The starting design is a nanobody directed at a bacterial DUF6881 domain-containing protein.

Target sequence: MSQARSYLRVEWVHDFATEPVMLYSELDDEMWELRKVEVFRNGTAGCADQNGRTGDTKLSKEPLPSIEEIGADPQFKPVEIGADEFEKIWTQYAS

Starting nanobody: QVQLQESGGGLVQPGGSLRLSCAASGSITGFNFLGWYRQPPGKQREWVATIDGNGKTNYADSVKGRFAISRDNAKNTVYLQMNDLKPEDTAVYYCNAARRLDFSWGQGTQVTVSS

Backbone model:
Amino acid sequence: MSQARSYLRVEWVHDFATEPVMLYSELDDEMWELRKVEVFRNGTAGCADQNGRTGDTKLSKEPLPSIEEIGADPQFKPVEIGADEFEKIWTQYAS
Amino acid sequence: QVQLQESGGGLVQPGGSLRLSCAASGSITGFNFLGWYRQPPGKQREWVATIDGNGKTNYADSVKGRFAISRDNAKNTVYLQMNDLKPEDTAVYYCNAARRLDFSWGQGTQVTVSS
Repeated sequence: MSQARSYLRVEWVHDFATEPVMLYSELDDEMWELRKVEVFRNGTAGCADQNGRTGDTKLSKEPLPSIEEIGADPQFKPVEIGADEFEKIWTQYAS
Repeated sequence: QVQLQESGGGLVQPGGSLRLSCAASGSITGFNFLGWYRQPPGKQREWVATIDGNGKTNYADSVKGRFAISRDNAKNTVYLQMNDLKPEDTAVYYCNAARRLDFSWGQGTQVTVSS
């Protein structure tokens, strides 16, 4: 219950080089981000957890909106993913 | 973060117009995406419009052709021009600064369209 986790992958459709195009979040049961990976168009990434961060990536200071609220704006394409997909991305970019 | 304050709401008859303003406490020049949402009575908040840092706009189908979003970076203000208002446009309107998925919301401004 208190250790339940959910995971999101959000594709973000835009033309800005300075904004990520894929966002991965590990969330607690109240939708607070525990870990985050932001992947940019050029293949670089930023990561964040409670211990630190790389680049300009930061954990949200608020709970994330629901997946329905995120997807209401068509520039965002959210998908719920499994822990193993998130962990692959985390290991690839955070180590 | 930036604080947002909406204004310009009110009571208007069907077919009327209103212009909403959203004043930011800091610079919006670095915000690549700004937008408006609304919450009709008893319903979930729904997306209305987005404007990006290049001035590109996008609108929900229900408001296309009637609403226009704009931004004035020099005044740190986002606008929503609402024309040909209908009773179903009645809602509390919120502006937001979408920093990726970390949205910032204003307090909202009430728009009521009623004869």

Residues are numbered sequentially along each chain, not by an antibody scheme. All structures and effects on binding are computed, not measured.

The nanobody's CDR3 reaches the target's strands, where its R100 forms salt bridges with target E19 and E38, and its L101 rests on hydrophobic V10, L23 and F76. In CDR1, F33 lies against target W12, H14, F16 and Q75. CDR2 touches target F16 and hydrogen-bonds to D73, while framework W47 covers target A72, D73 and P74. Each candidate carries replacements in the nanobody and is compared with the incumbent, the best design so far.

What do R100K, D102L and F103H do in CDR3? Predicted affinity decreases, and no reliable pose emerges. Lysine keeps the charge but lacks arginine's broad hydrogen-bonding tip for target E19 and E38. Leucine cannot make D102's hydrogen bond to target S60, and histidine offers target P65 a more polar ring. Any of these could contribute.

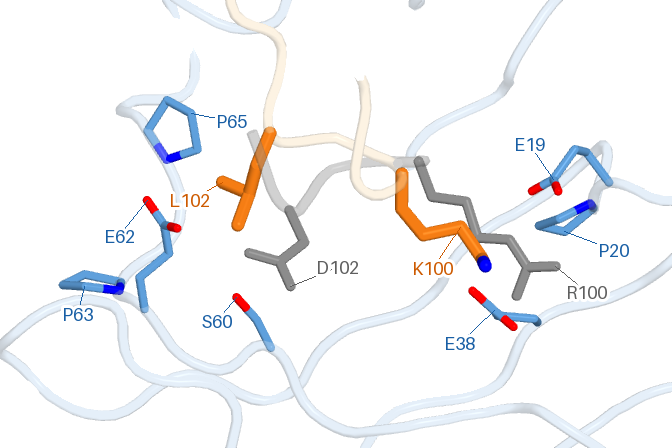
R100K and D102L near target E19, E38, S60 and E62, with old side chains gray, new ones orange and target residues blue. The close-ups each come from a single predicted structure, whose polar contacts are dashed; the discussion ignores those that don't recur across predictions.

How about D52G, G53D and N54G in CDR2? This is a poorer predicted binder, with an uncertain placement. The nanobody's D52 and N54 lie against target F16, and glycines remove those side chains while probably loosening the loop.

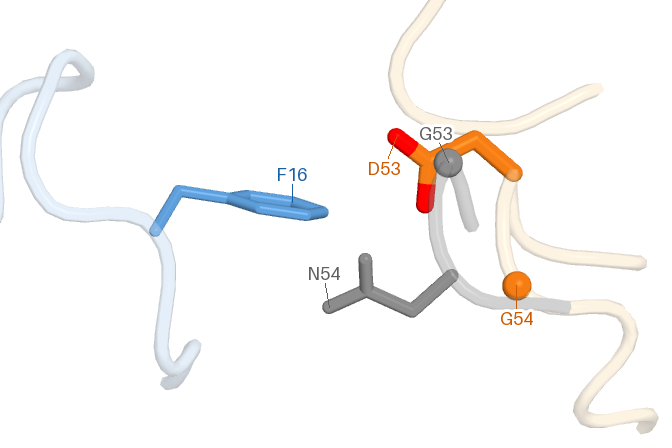
G53D and N54G beside target F16.

What follows from F33W, D102E and F103G? The modelled interface deteriorates. The nanobody's W33 keeps phenylalanine's partners, but G103 gives up target P65 and E102 only grazes the target. The pose shifts, with the nanobody's R99 taking over from R100 at target W12, E19 and P20. Losing the ring at 103 may unsettle CDR3.

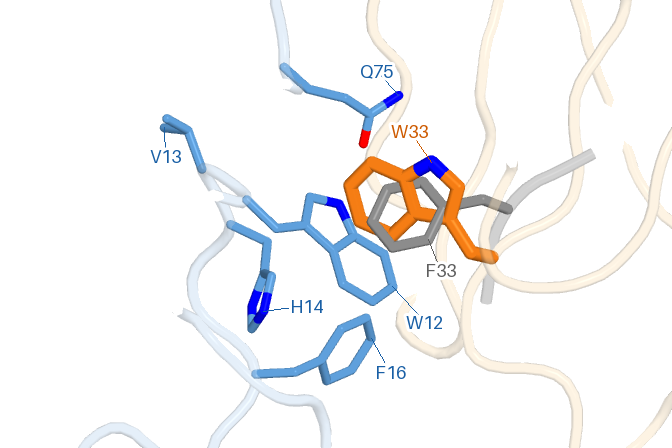
F33W among target W12, H14, F16 and Q75.

What does F33E do alone? Predicted affinity decreases, and the complex has no dependable pose. A ring nestled among target W12, H14 and F16 becomes a carboxylate, which probably packs poorly there and is costly to bury near an already acidic surface.

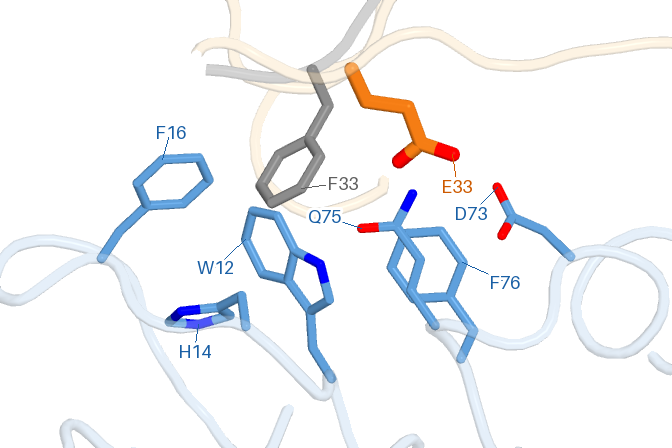
F33E near target W12, H14, F16 and D73.

How do T50H, N54F and R100M fare? They make a poorer predicted binder whose position is unresolved. Methionine cannot form salt bridges with target E19 and E38, and histidine replaces the small hydroxyl that bonds to target D73. Phenylalanine's effect beside target F16 cannot be separated out.

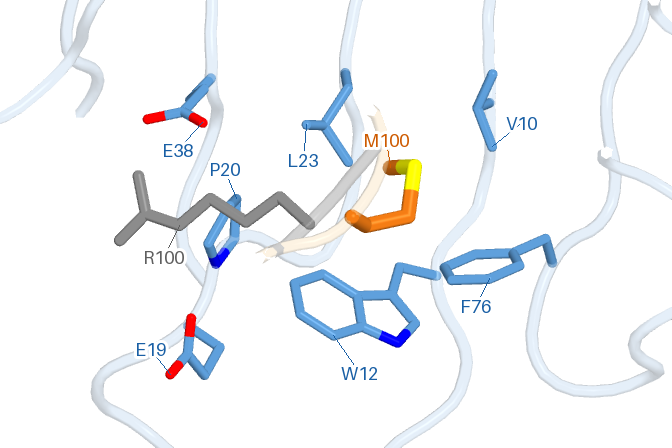
R100M near target W12, E19, P20 and E38.

And T50V, N58L and L101H? The modelled interface deteriorates sharply, leaving no trustworthy pose. Valine lacks the hydroxyl for target D73, and histidine brings polarity to the hydrophobic patch of target V10, L23 and F76. The nanobody's N58 has no steady contact to lose.

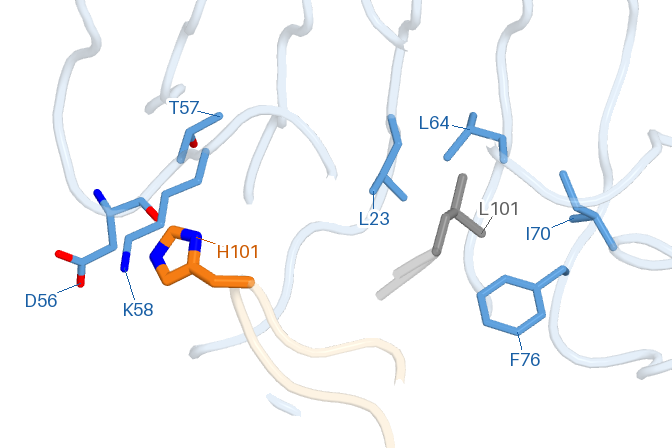
L101H, laid onto the earlier design's pose, near target L23, L64, I70 and F76.

What comes of N32S, R100Y and D102G? Predicted affinity decreases greatly, and the nanobody cannot be placed with confidence. Tyrosine removes the positive charge facing target E19 and E38, a likely cause. The other replacements alter side chains that hydrogen-bond to target E19 and S60.

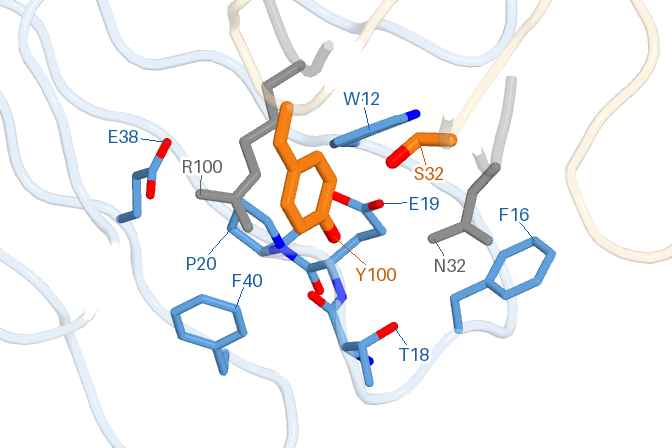
R100Y and N32S, laid onto the earlier design's pose, near target F16, E19 and E38.

What does N58F do in CDR2? It gives a better predicted binder and becomes the incumbent. Where asparagine has no steady contact, the ring brushes target Q75, and the nanobody's R100 gains packing on target F40. The ring may extend the interface's edge, though such light contact explains little.

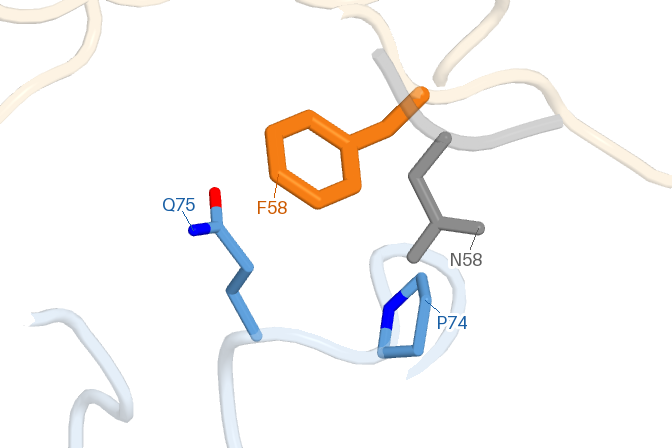
N58F beside target P74 and Q75.

How do F31G, F33W and F103W play out? The modelled interface improves, and all three are carried forward. The nanobody's W33 still packs on target W12 and F16, trades H14 for E19, and hydrogen-bonds to Q75, which phenylalanine's ring cannot do. Its W103 loses a backbone bond to target S60 but extends from P65 to I70 and F76. Position 31 has no steady contact either way. Elsewhere, the nanobody's N32 lets go, while its Y37, A98 and R99 engage target E69, F76 and E19, respectively. The larger rings plausibly fill the site better, though neither is tested alone.

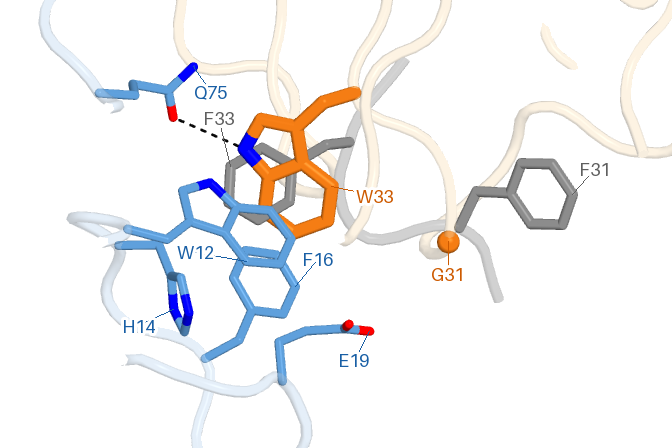
F33W and F31G near target W12, F16, E19 and Q75.

What is the effect of N54G, L101I and S104A? The candidate is a much poorer predicted binder. Isoleucine keeps target V10 and F76 and exchanges L23 for L64. The nanobody's G54 hardly reaches target F16, its W33 loses F16 too, and A104 drops a faint contact with target E62. Its A98 and R99 also lose packing. Thinner cover of F16 may matter, as may isoleucine's different branching.

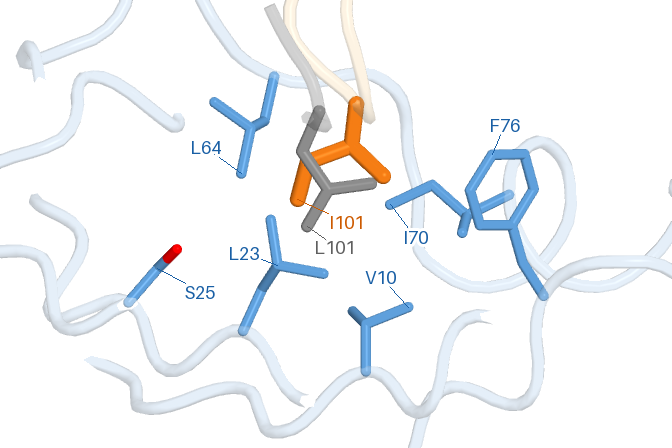
L101I among target V10, L23, L64 and F76.

Where do A98N, D102E and W103Y lead? Predicted affinity increases, making this the incumbent. The nanobody's D102 only skims the target, whereas the longer E102 packs along target S60, K61 and E62 and hydrogen-bonds to K61's backbone. Its Y103 keeps target P65 and trades I70 and F76 for E69, while N98 eases off F76. The nanobody's L101 gains target I70 and D52 packs on F16, though Y37 loses its bond to E69. Glutamate's reach may help, but it also appears in the poorer F103G candidate, so its neighbors probably matter.

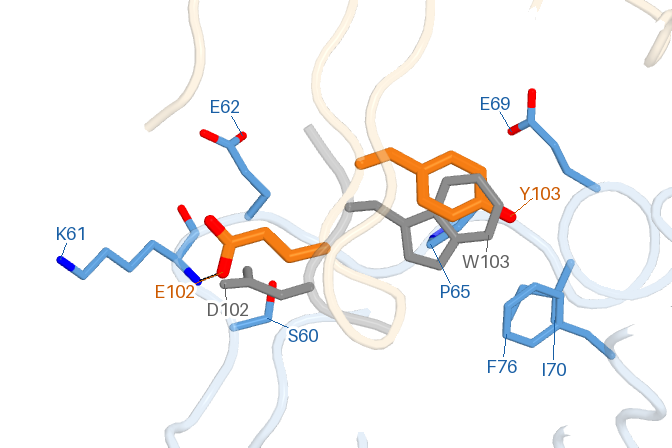
W103Y and D102E near target S60, K61, E62, P65 and E69.

What happens with F58Y, R99V and R100L? The modelled interface deteriorates badly, and no credible pose remains. The nanobody's R99 and R100 both pair with target E19, and R100 also with E38, so losing their charges probably outweighs the added hydroxyl beside target Q75.

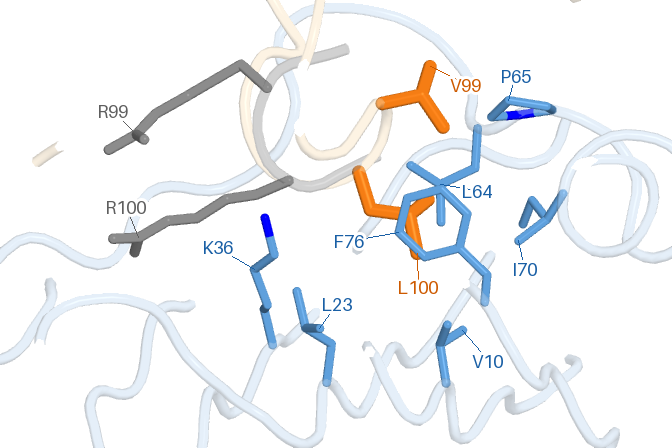
R100L and R99V near target V10, L23, K36 and F76.

What about R100I by itself? Predicted affinity decreases steeply, with no convincing pose. Isoleucine can supply neither the salt bridges to target E19 and E38 nor a side-chain hydrogen bond to T18's backbone. Since the lysine candidate also falls short, arginine's shape may count alongside its charge.

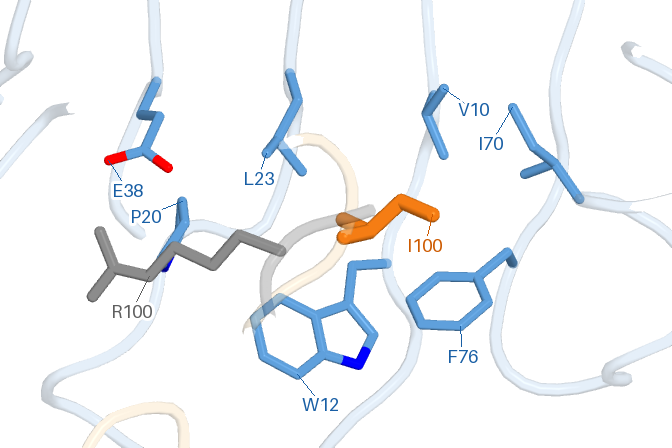
R100I near target W12, P20 and E38.

How does the design respond to F58I, R99I and L101E? It becomes a far poorer predicted binder, without a settled pose. Glutamate puts a charge where leucine contacts hydrophobic target V10, L64, I70 and F76, which is probably costly. The ring at target Q75 and R99's salt bridge to target E19 go as well.

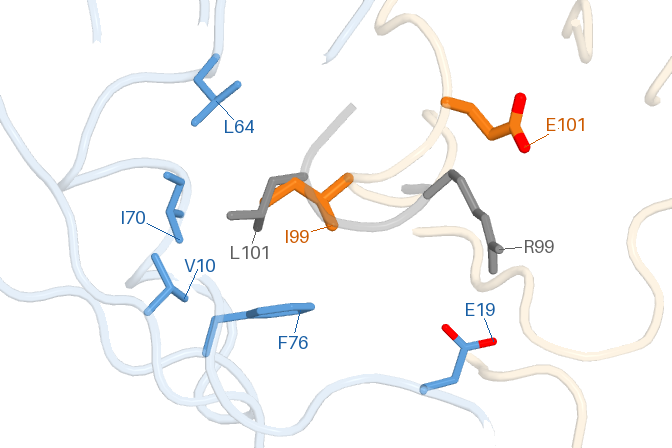
L101E and R99I, laid onto the earlier design's pose, near target V10, E19, I70 and F76.

What do W33Y, D52A and R99L bring? The modelled interface deteriorates. Tyrosine stays well engaged, hydrogen-bonding to target W12 and Q75, but the nanobody's A52 leaves target F16 and L99 abandons the salt bridge to E19. Its L101 and Y103 also slip from target I70 and E69. These losses may matter more than the ring swap.

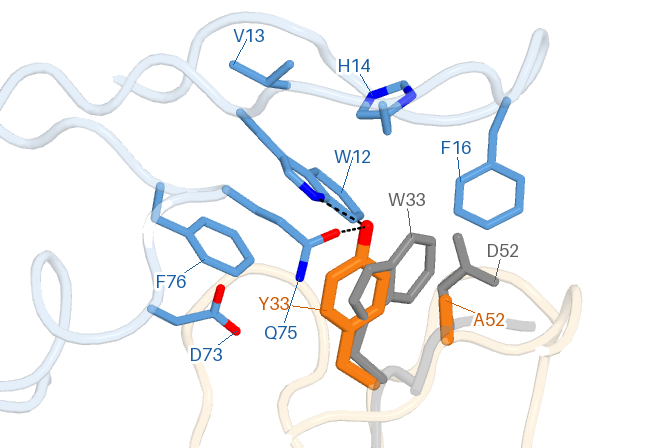
W33Y and D52A near target W12, F16, Q75 and F76.

What results from W33F, N54Y and E102D? Predicted affinity decreases markedly. The nanobody's F33 still packs but loses the hydrogen bond to target Q75, and Y54 simply keeps target F16. The shorter D102 retains its bond to target K61's backbone but packs only on S60. Again, L101 and Y103 lose target I70 and E69. The looser fit plausibly reflects several changes together.

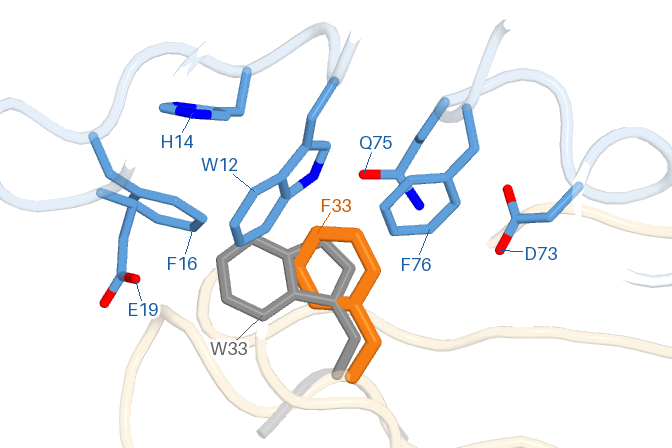
W33F near target W12, F16, E19 and Q75.

The best design overall carries F31G, F33W, N58F, A98N, D102E and F103Y. It is a far better predicted binder than the start, with a confidently modelled interface.

Final nanobody: QVQLQESGGGLVQPGGSLRLSCAASGSITGGNWLGWYRQPPGKQREWVATIDGNGKTFYADSVKGRFAISRDNAKNTVYLQMNDLKPEDTAVYYCNANRRLEYSWGQGTQVTVSS

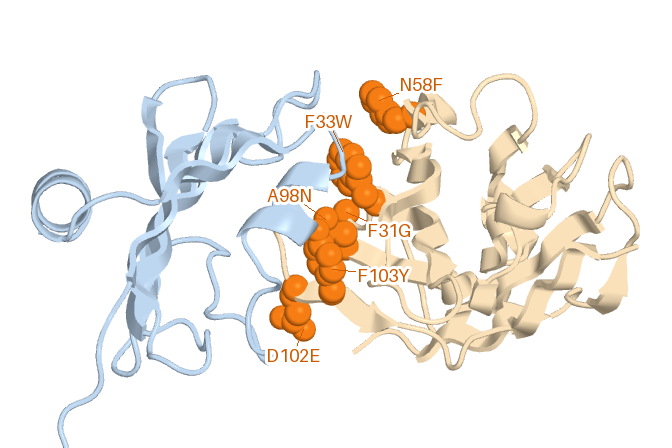
The final complex, with the target pale blue, the nanobody pale orange and side chains that differ from the start as orange spheres.

The predictions favor a nanobody that meets this target's acidic residues with positive charge and covers its hydrophobic patches. Arginine at 100 pairs with target E19 and E38, supported by arginine at 99. Leucine at 101 sits on target V10, L64, I70 and F76. Position 33 suits an aromatic ring against target W12 and F16, with tryptophan also bonding to Q75, and position 58 suits phenylalanine beside Q75. Glutamate at 102 and tyrosine at 103 follow the target from S60 to E69. The nanobody's W47, T50, D52 and N54 remain in place against target A72 to P74 and F16.

The clearest things to avoid are removing the arginine at 100 and putting an acid at 33. Polar residues at 101, glycine at 103 and stripping the side chains around target F16 also look unfavorable in the models, though these are tested only in combinations.